Designing a nanobody against a Streptomyces Imm50 family immunity protein

The target, an Imm50 family immunity protein from Streptomyces: MSASDWPELLTDPGAVTDLFAAAPDLADCGLFYLHVDDRETGVVTLGFELDRLPDHPLPEWTEKGLNAFEMFLSFTGVSDLRIDGWTFAPKDVVALERDPDGGMRVRISGPGECVAFGARAAGLVKAKAYLASRGE

The starting nanobody, numbered sequentially rather than by an antibody scheme: QVQLQESGGGLVEAGGSLRLSCLGSGLTDRVHRMGWFRQAPGKEREFVASIRLLGDRTNYADSVKGRFTISRDNAKNTVYLQMSSLKPEDTAVYYCAGDRFPDDDVWGQGTQVTVSS

Here is the predicted structure of the unmutated complex.
Amino acid sequence: MSASDWPELLTDPGAVTDLFAAAPDLADCGLFYLHVDDRETGVVTLGFELDRLPDHPLPEWTEKGLNAFEMFLSFTGVSDLRIDGWTFAPKDVVALERDPDGGMRVRISGPGECVAFGARAAGLVKAKAYLASRGE
Amino acid sequence: QVQLQESGGGLVEAGGSLRLSCLGSGLTDRVHRMGWFRQAPGKEREFVASIRLLGDRTNYADSVKGRFTISRDNAKNTVYLQMSSLKPEDTAVYYCAGDRFPDDDVWGQGTQVTVSS
């Protein structure tokens, strides 16, 4: 599966493909948020940030001069969650792969860290543009 | 129930300094970014500064860059805005805001900052 094909695994791929001509490689995004909620069913939420707007931003984002974007992917029906180290360093791999039974496997790894789990479904549940400070 | 309470506003002479505080109560791990906005009379509310709570990444509007510093103290659930080299144009009501997932943003009631010449 190509690094840009992950929206195909979402319940509503249009939530991403309406914003991006080609979905970003998640390993090239900043992964700034990880939340686990195990009430009723397991839920893992990952927050990704980009230092640019999507290709098709909402008009108000451009009007306000916003230059950065964040999106949250929530995974439900989570199973086999393993967390073996976590840092704020860039990740080498953020992979979503379809399982034969219609679910998916998620793997996030980098030097000395690995997060992995199975999920039944995934979706883009929140997205927001904002103003980020630029270095020189 | 999440609530934000600003403090530290007041009257200050141009060139002076002031530190605003934003105390969060009922905060949860759902808040991932805190920030300051301001609104002068007759103008739209504008972004001032923000800080990501994980990793402490900060952002500033061009109009305050170099003069204002945002910071936080996790132990006190408090975010600060240190303002220096204040100008009359900085006169506004300053609002603290928290970005939450998945809920809507949370706003404080505001604190007045008045910079006299």

All structures and binding outcomes here were predicted by computation, and none was measured.

1. The first design changed L to Q at position 54, in the binder's CDR2, where leucine rested against target F88. For this variant, the predicted strength of binding grew. Q54 kept that contact and also reached target Y33, so the longer, more polar side chain probably fitted this aromatic patch better. This design became the template, meaning the best design so far and the one receiving the next mutation.

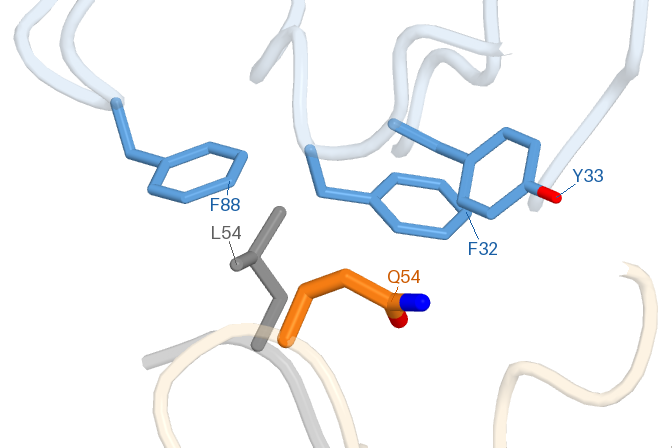
L to Q at position 54, with the old side chain gray, the new one orange, and target F32, Y33 and F88 blue. In every panel, a dashed line is a polar contact in that particular model; only those that persist from model to model count as bonds in the text.

2. In CDR3, the mutation was F to Y at position 101, where phenylalanine lay against target Y33, T45, F72 and K126. On the prediction, I'd call it neutral for binding. Y101 touched target V125 instead of Y33 and kept the other contacts. Its hydroxyl found no hydrogen-bond partner on the target, which may be why it added nothing. The template kept F101.

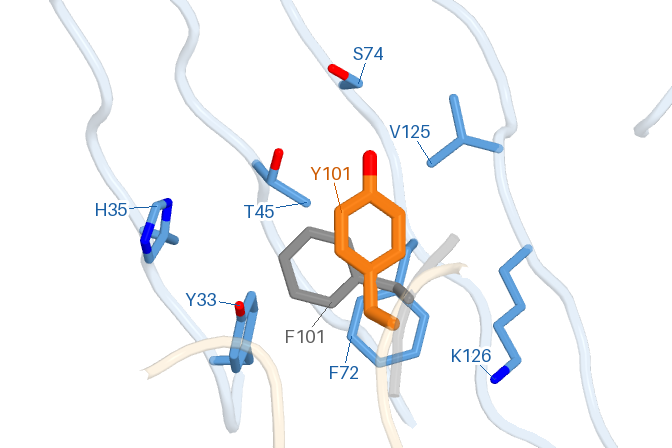
F to Y at position 101, with target Y33, H35, T45, F72, S74, V125 and K126.

3. Next came H to V at position 32, in CDR1, whose histidine sat among target F32, Y33 and F72. Applied to the template, the mutation disfavored binding in the model. V32 still met target Y33 and F72 but lost F32, suggesting that a small branched side chain covered this aromatic cluster less well than a flat ring. H32 stayed.

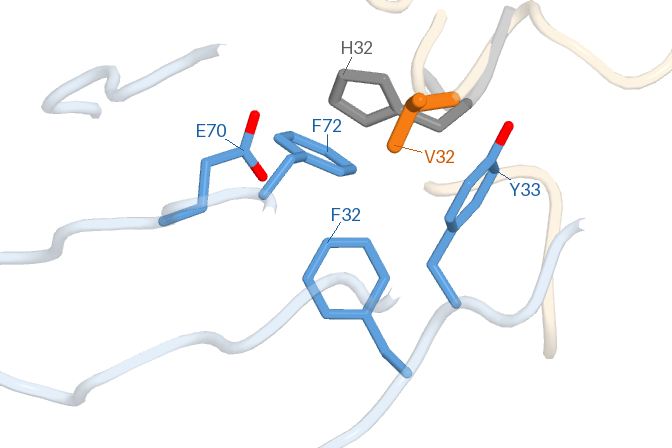
H to V at position 32, with target F32, Y33, E70 and F72.

4. This design changed R to P at position 52, in CDR2. The arginine formed salt bridges with target E49 and E70, hydrogen-bonded to Y130 and leaned on F32. Placed in the template, the mutation seemed strongly unfavorable to predicted binding. No reliable bound arrangement emerged, so new contacts could not be read. Proline restricts the backbone and lacks an amide hydrogen, and it may have distorted CDR2. R52 was kept.

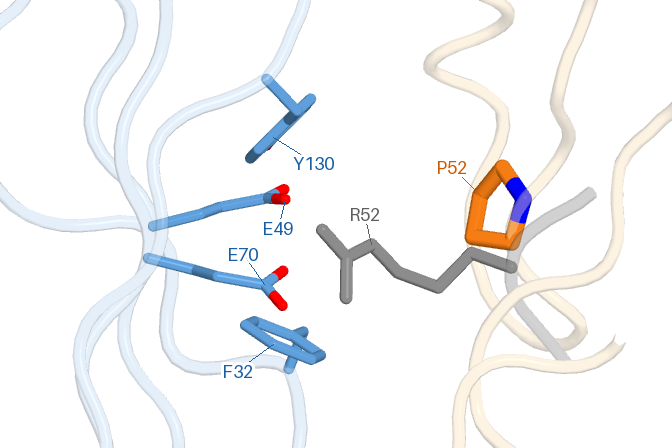
R to P at position 52, with target F32, E49, E70 and Y130.

5. Further along CDR2 came N to Q at position 59. The asparagine touched target A132 and S133 and hydrogen-bonded to the S133 backbone. The variant showed poorer predicted binding. Q59 still touched both residues but lost the hydrogen bond, and binder H32 lost contact with target Y33. The extra methylene probably carried the amide past its partner. The template kept N59.

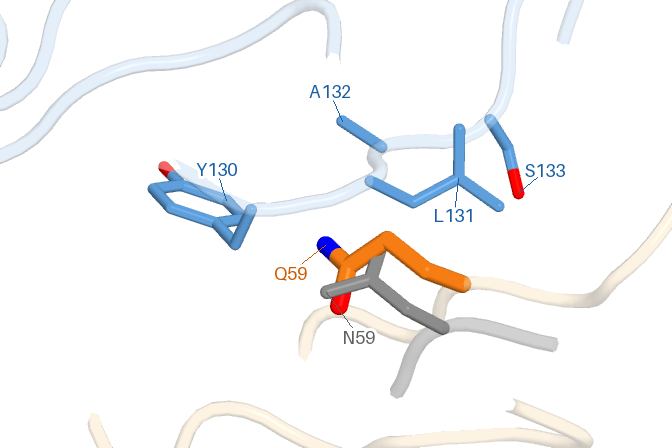
N to Q at position 59, with target Y130, L131, A132 and S133.

6. In CDR1, the mutation was R to I at position 33. The arginine formed a salt bridge with target E70 and lay against Y130, though close to the like charge of K128. With isoleucine introduced, the computed verdict was severe impairment. The binder could not be placed with confidence, plausibly because a short hydrophobic side chain could not replace the charge pairing. R33 stayed.

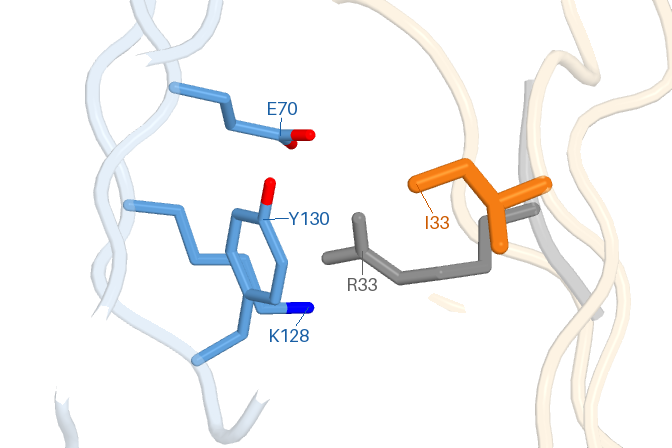
R to I at position 33, with target E70, K128 and Y130.

7. The next design changed R to V at position 52, replacing the CDR2 arginine that engaged target F32, E49, E70 and Y130. For this variant, the predicted strength of binding persisted. V52 only grazed target F32, and the salt bridges and hydrogen bond were gone. Binder R33 no longer sat close to target K128, which may have offset the loss. The arginine's contacts thus looked dispensable, pointing to the backbone as proline's likely problem. With no gain, the template kept R52.

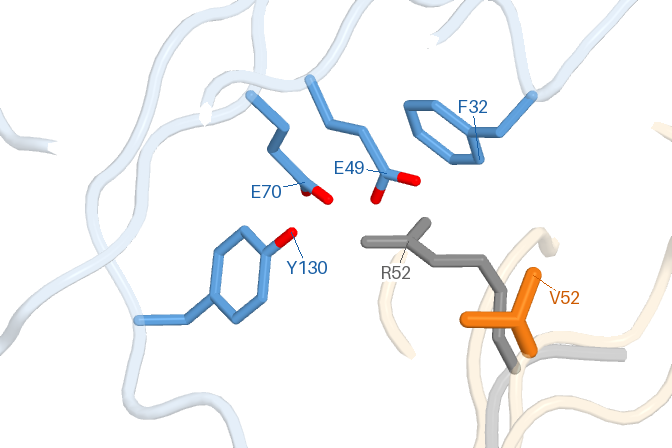
R to V at position 52, with target F32, E49, E70 and Y130.

8. In CDR3 came D to G at position 103, where the binder's backbone hydrogen-bonded to target K126. I'd call this mutation a loser for predicted binding. G103 lost the bond and scarcely reached that lysine. A side chain can matter even when the backbone makes the contact, and here glycine's flexibility may have loosened the loop. D103 was retained.

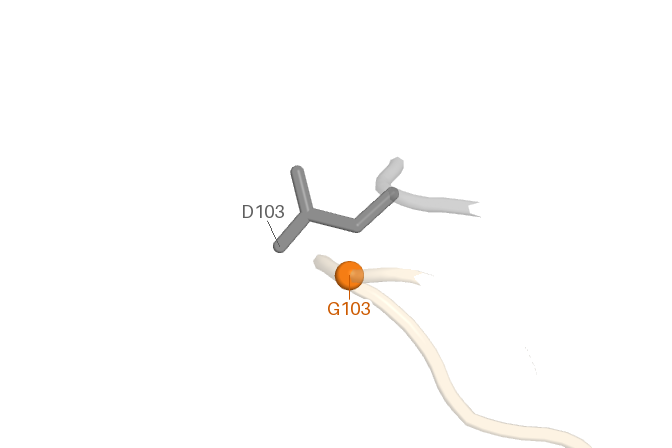
D to G at position 103, with no target residue near enough to be drawn.

9. This design changed R to W at position 33, in CDR1, where arginine paired with target E70 and lay against Y130, near K128. Applied to the template, the mutation heavily disfavored binding in the model. No dependable complex was predicted. Tryptophan offers a broad surface but no positive charge, so bulk apparently could not stand in for arginine. The template was unchanged.

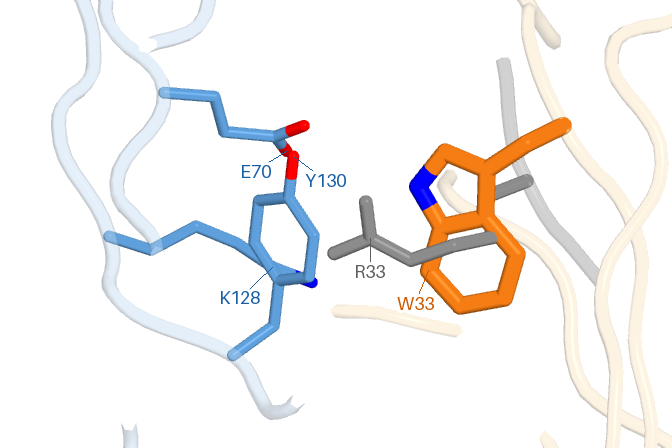
R to W at position 33, with target E70, K128 and Y130.

10. Also in CDR1 came R to W at position 30. In the template, this arginine formed a salt bridge with target D37 while sitting near the positive R39. The mutation seemed unfavorable to predicted binding. W30 made no consistent contact with the target, so removing a possible repulsion apparently did not repay the lost salt bridge. R30 stayed.

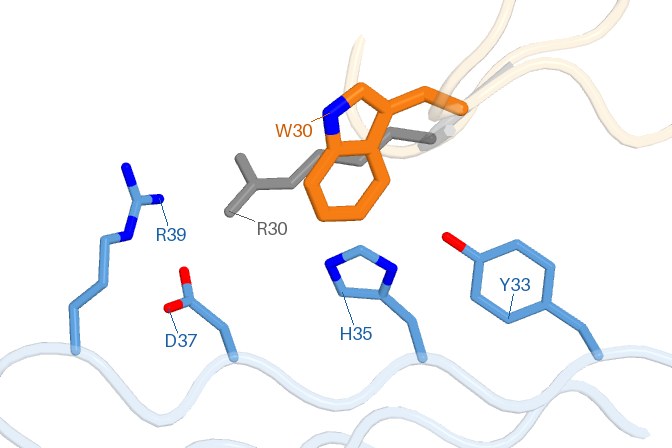
R to W at position 30, with target Y33, H35, D37 and R39.

11. The next mutation was R to H at position 33, again replacing the CDR1 arginine beside target E70, Y130 and K128. The variant showed much poorer predicted binding, and its position on the target was uncertain. Histidine is shorter than arginine and mostly uncharged at neutral pH. Together with isoleucine and tryptophan, it suggested that this site needed both reach and positive charge to engage target E70. R33 was kept.

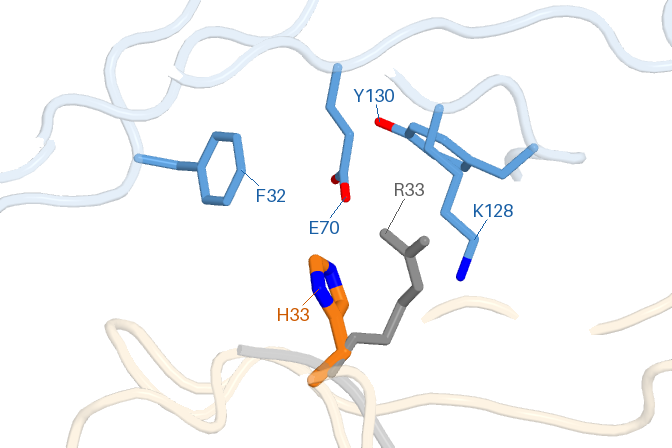
R to H at position 33, with target F32, E70, K128 and Y130.

12. In CDR2, the design changed R to V at position 57, whose arginine formed a salt bridge with target E49. With valine introduced, the computed verdict was impairment. V57 had no lasting target contact, and binder R30 lost both its salt bridge to target D37 and its proximity to R39. The lost charge pairs probably explained the decline, although the same substitution had been tolerated at position 52. R57 stayed.

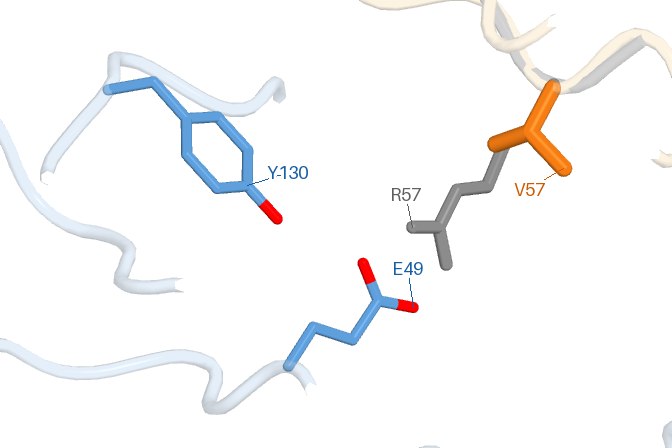
R to V at position 57, with target E49 and Y130.

13. Next came D to P at position 29, in CDR1. The aspartate rested on target H35, and its backbone hydrogen-bonded to target Y33. For this variant, the predicted strength of binding grew. P29 made the same contacts while binder R30 lost its salt bridge to target D37, so these contacts did not explain the gain. Proline may have stiffened the loop in a shape suited to binding. This design, carrying P29 and Q54, became the template.

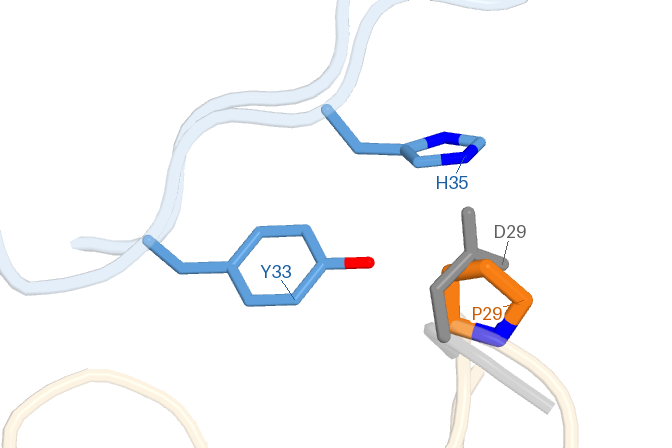
D to P at position 29, with target Y33 and H35.

14. The new template received R to P at position 52, where the CDR2 arginine still contacted target F32, E49, E70 and Y130. I'd call this a heavy loser for predicted binding. Again the model found no convincing placement. Backbone restraint seemed to depend on the site, suiting position 29 but not position 52. The mutation was dropped.

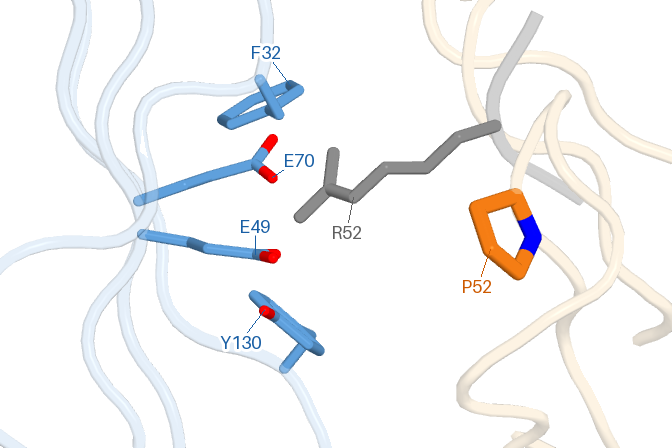
R to P at position 52, with target F32, E49, E70 and Y130.

15. This design changed G to F at position 55, a CDR2 glycine that only brushed target F88. Applied to the template, the mutation strongly disfavored predicted binding. F55 lay against target F32 and F88, binder H32 gained target F32, binder D99 paired with target K126, and binder F101 traded target Y33 for V125. However, the hydrogen bonds from binder P29 to target Y33 and from binder Q54 to the target L34 backbone both vanished. The bulky ring probably shifted the binder away from contacts worth more than those it added. G55 stayed.

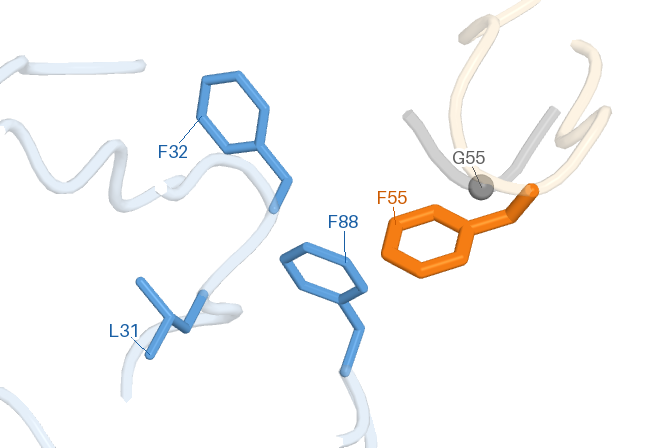
G to F at position 55, with target L31, F32 and F88.

16. The template next received F to Y at position 101, where the CDR3 phenylalanine lay against target Y33, T45, F72 and K126. The mutation seemed strongly favorable to predicted binding. Y101 kept all those contacts and added hydrogen bonds to target Y33 and H35. The same mutation had been neutral in design 2, and the two templates differed only at position 29. Proline there, touching the same target Y33 and H35, probably settled the interface so that the hydroxyl could reach them. This design became the template.

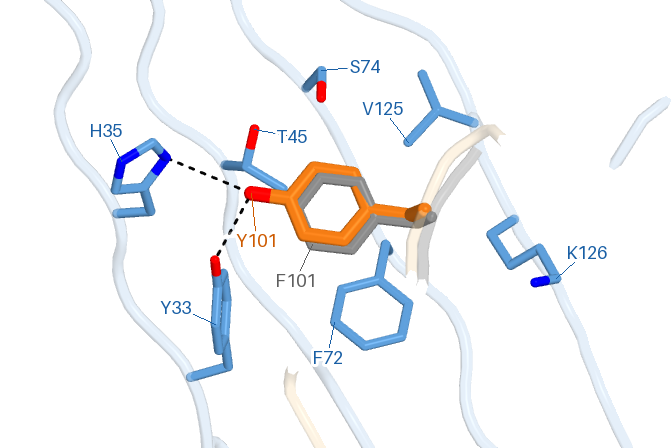
F to Y at position 101, with target Y33, H35, T45, F72, S74, V125 and K126.

17. In CDR1 came P to S at position 29, where proline rested on target H35 and its backbone hydrogen-bonded to target Y33. The variant showed much poorer predicted binding. S29 held no stable contact, binder Y101 lost its hydrogen bond to target Y33, and binder Q54 lost target Y33 and L34. New contacts from binder H32 to target F32 and from binder Y101 to target V125 did not compensate. Losses in every CDR supported the idea that proline organized the surrounding interface. P29 was kept.

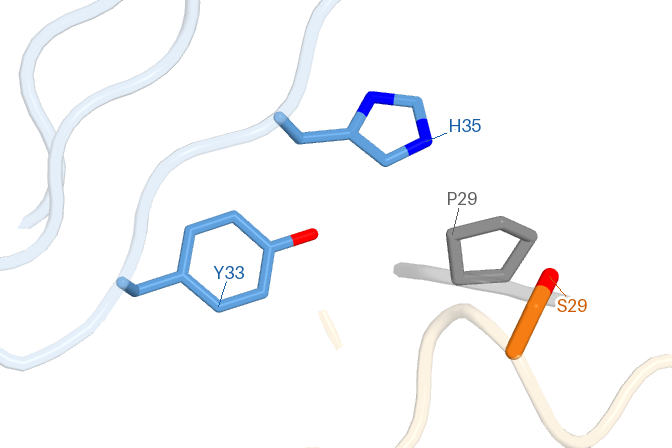
P to S at position 29, with target Y33 and H35.

18. This design changed D to T at position 99, in CDR3. The aspartate formed a salt bridge with target K128 but lay near the like charge of E70. With threonine introduced, the computed verdict was severe impairment. T99 made no persistent contact, and the binder sat differently on the target. The salt bridge had probably helped fix its orientation, outweighing any nearby repulsion. The template kept D99.

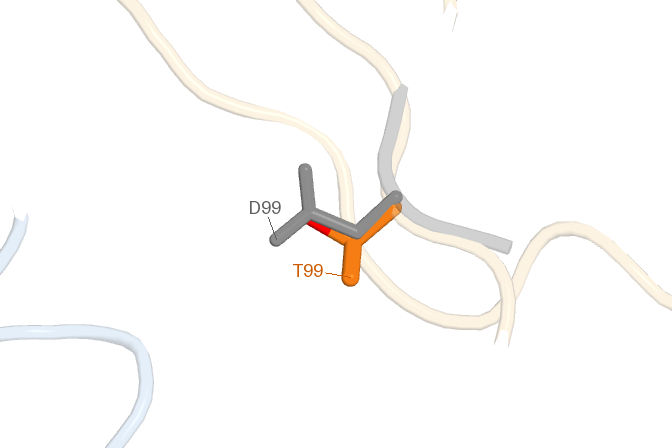
D to T at position 99, with the old binder laid onto the new pose and no target residue near enough to be drawn.

The best design overall was design 16, which combined L to Q at position 54, D to P at position 29 and F to Y at position 101. It was predicted to bind far better than the starting nanobody, with a confidently modelled interface.

Its sequence: QVQLQESGGGLVEAGGSLRLSCLGSGLTPRVHRMGWFRQAPGKEREFVASIRLQGDRTNYADSVKGRFTISRDNAKNTVYLQMSSLKPEDTAVYYCAGDRYPDDDVWGQGTQVTVSS

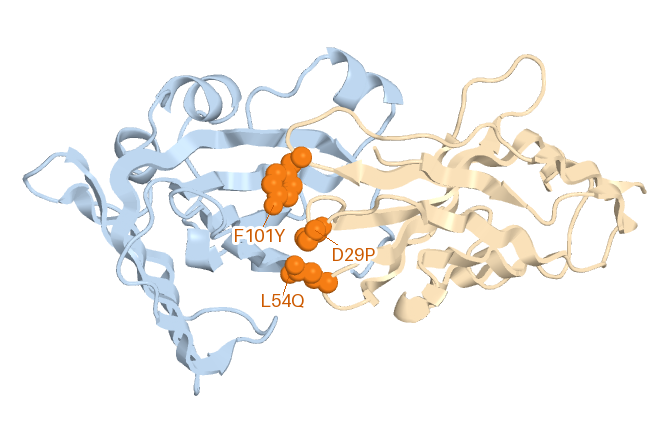
The whole final complex, with the target pale blue, the binder pale orange and the side chains that differ from the start as orange spheres.

Around the target's aromatic patch, the predictions favored rings and well-placed hydrogen bonds: a rigid proline at binder position 29, histidine at 32, glutamine at 54 and tyrosine at 101. All of these met target Y33, and the tyrosine paid off only alongside the proline.

At the target's charged residues, they favored binder R33 opposite E70, binder D99 opposite K128 and, less critically, binder R57 opposite E49. They also preferred asparagine at 59, the right length for the target S133 backbone, and aspartate over glycine at 103. Binder F47, Y60, R100 and D105 made contacts too, but were never varied.

The predictions argued most strongly against uncharged replacements at binder positions 33 and 99, proline at 52, a bulky ring at 55 and serine in place of P29, and more mildly against tryptophan at 30. Contacts alone were an unreliable guide to what they favored, since the well-connected R52 could give way to valine, whereas the added packing of F55 came with much weaker predicted binding.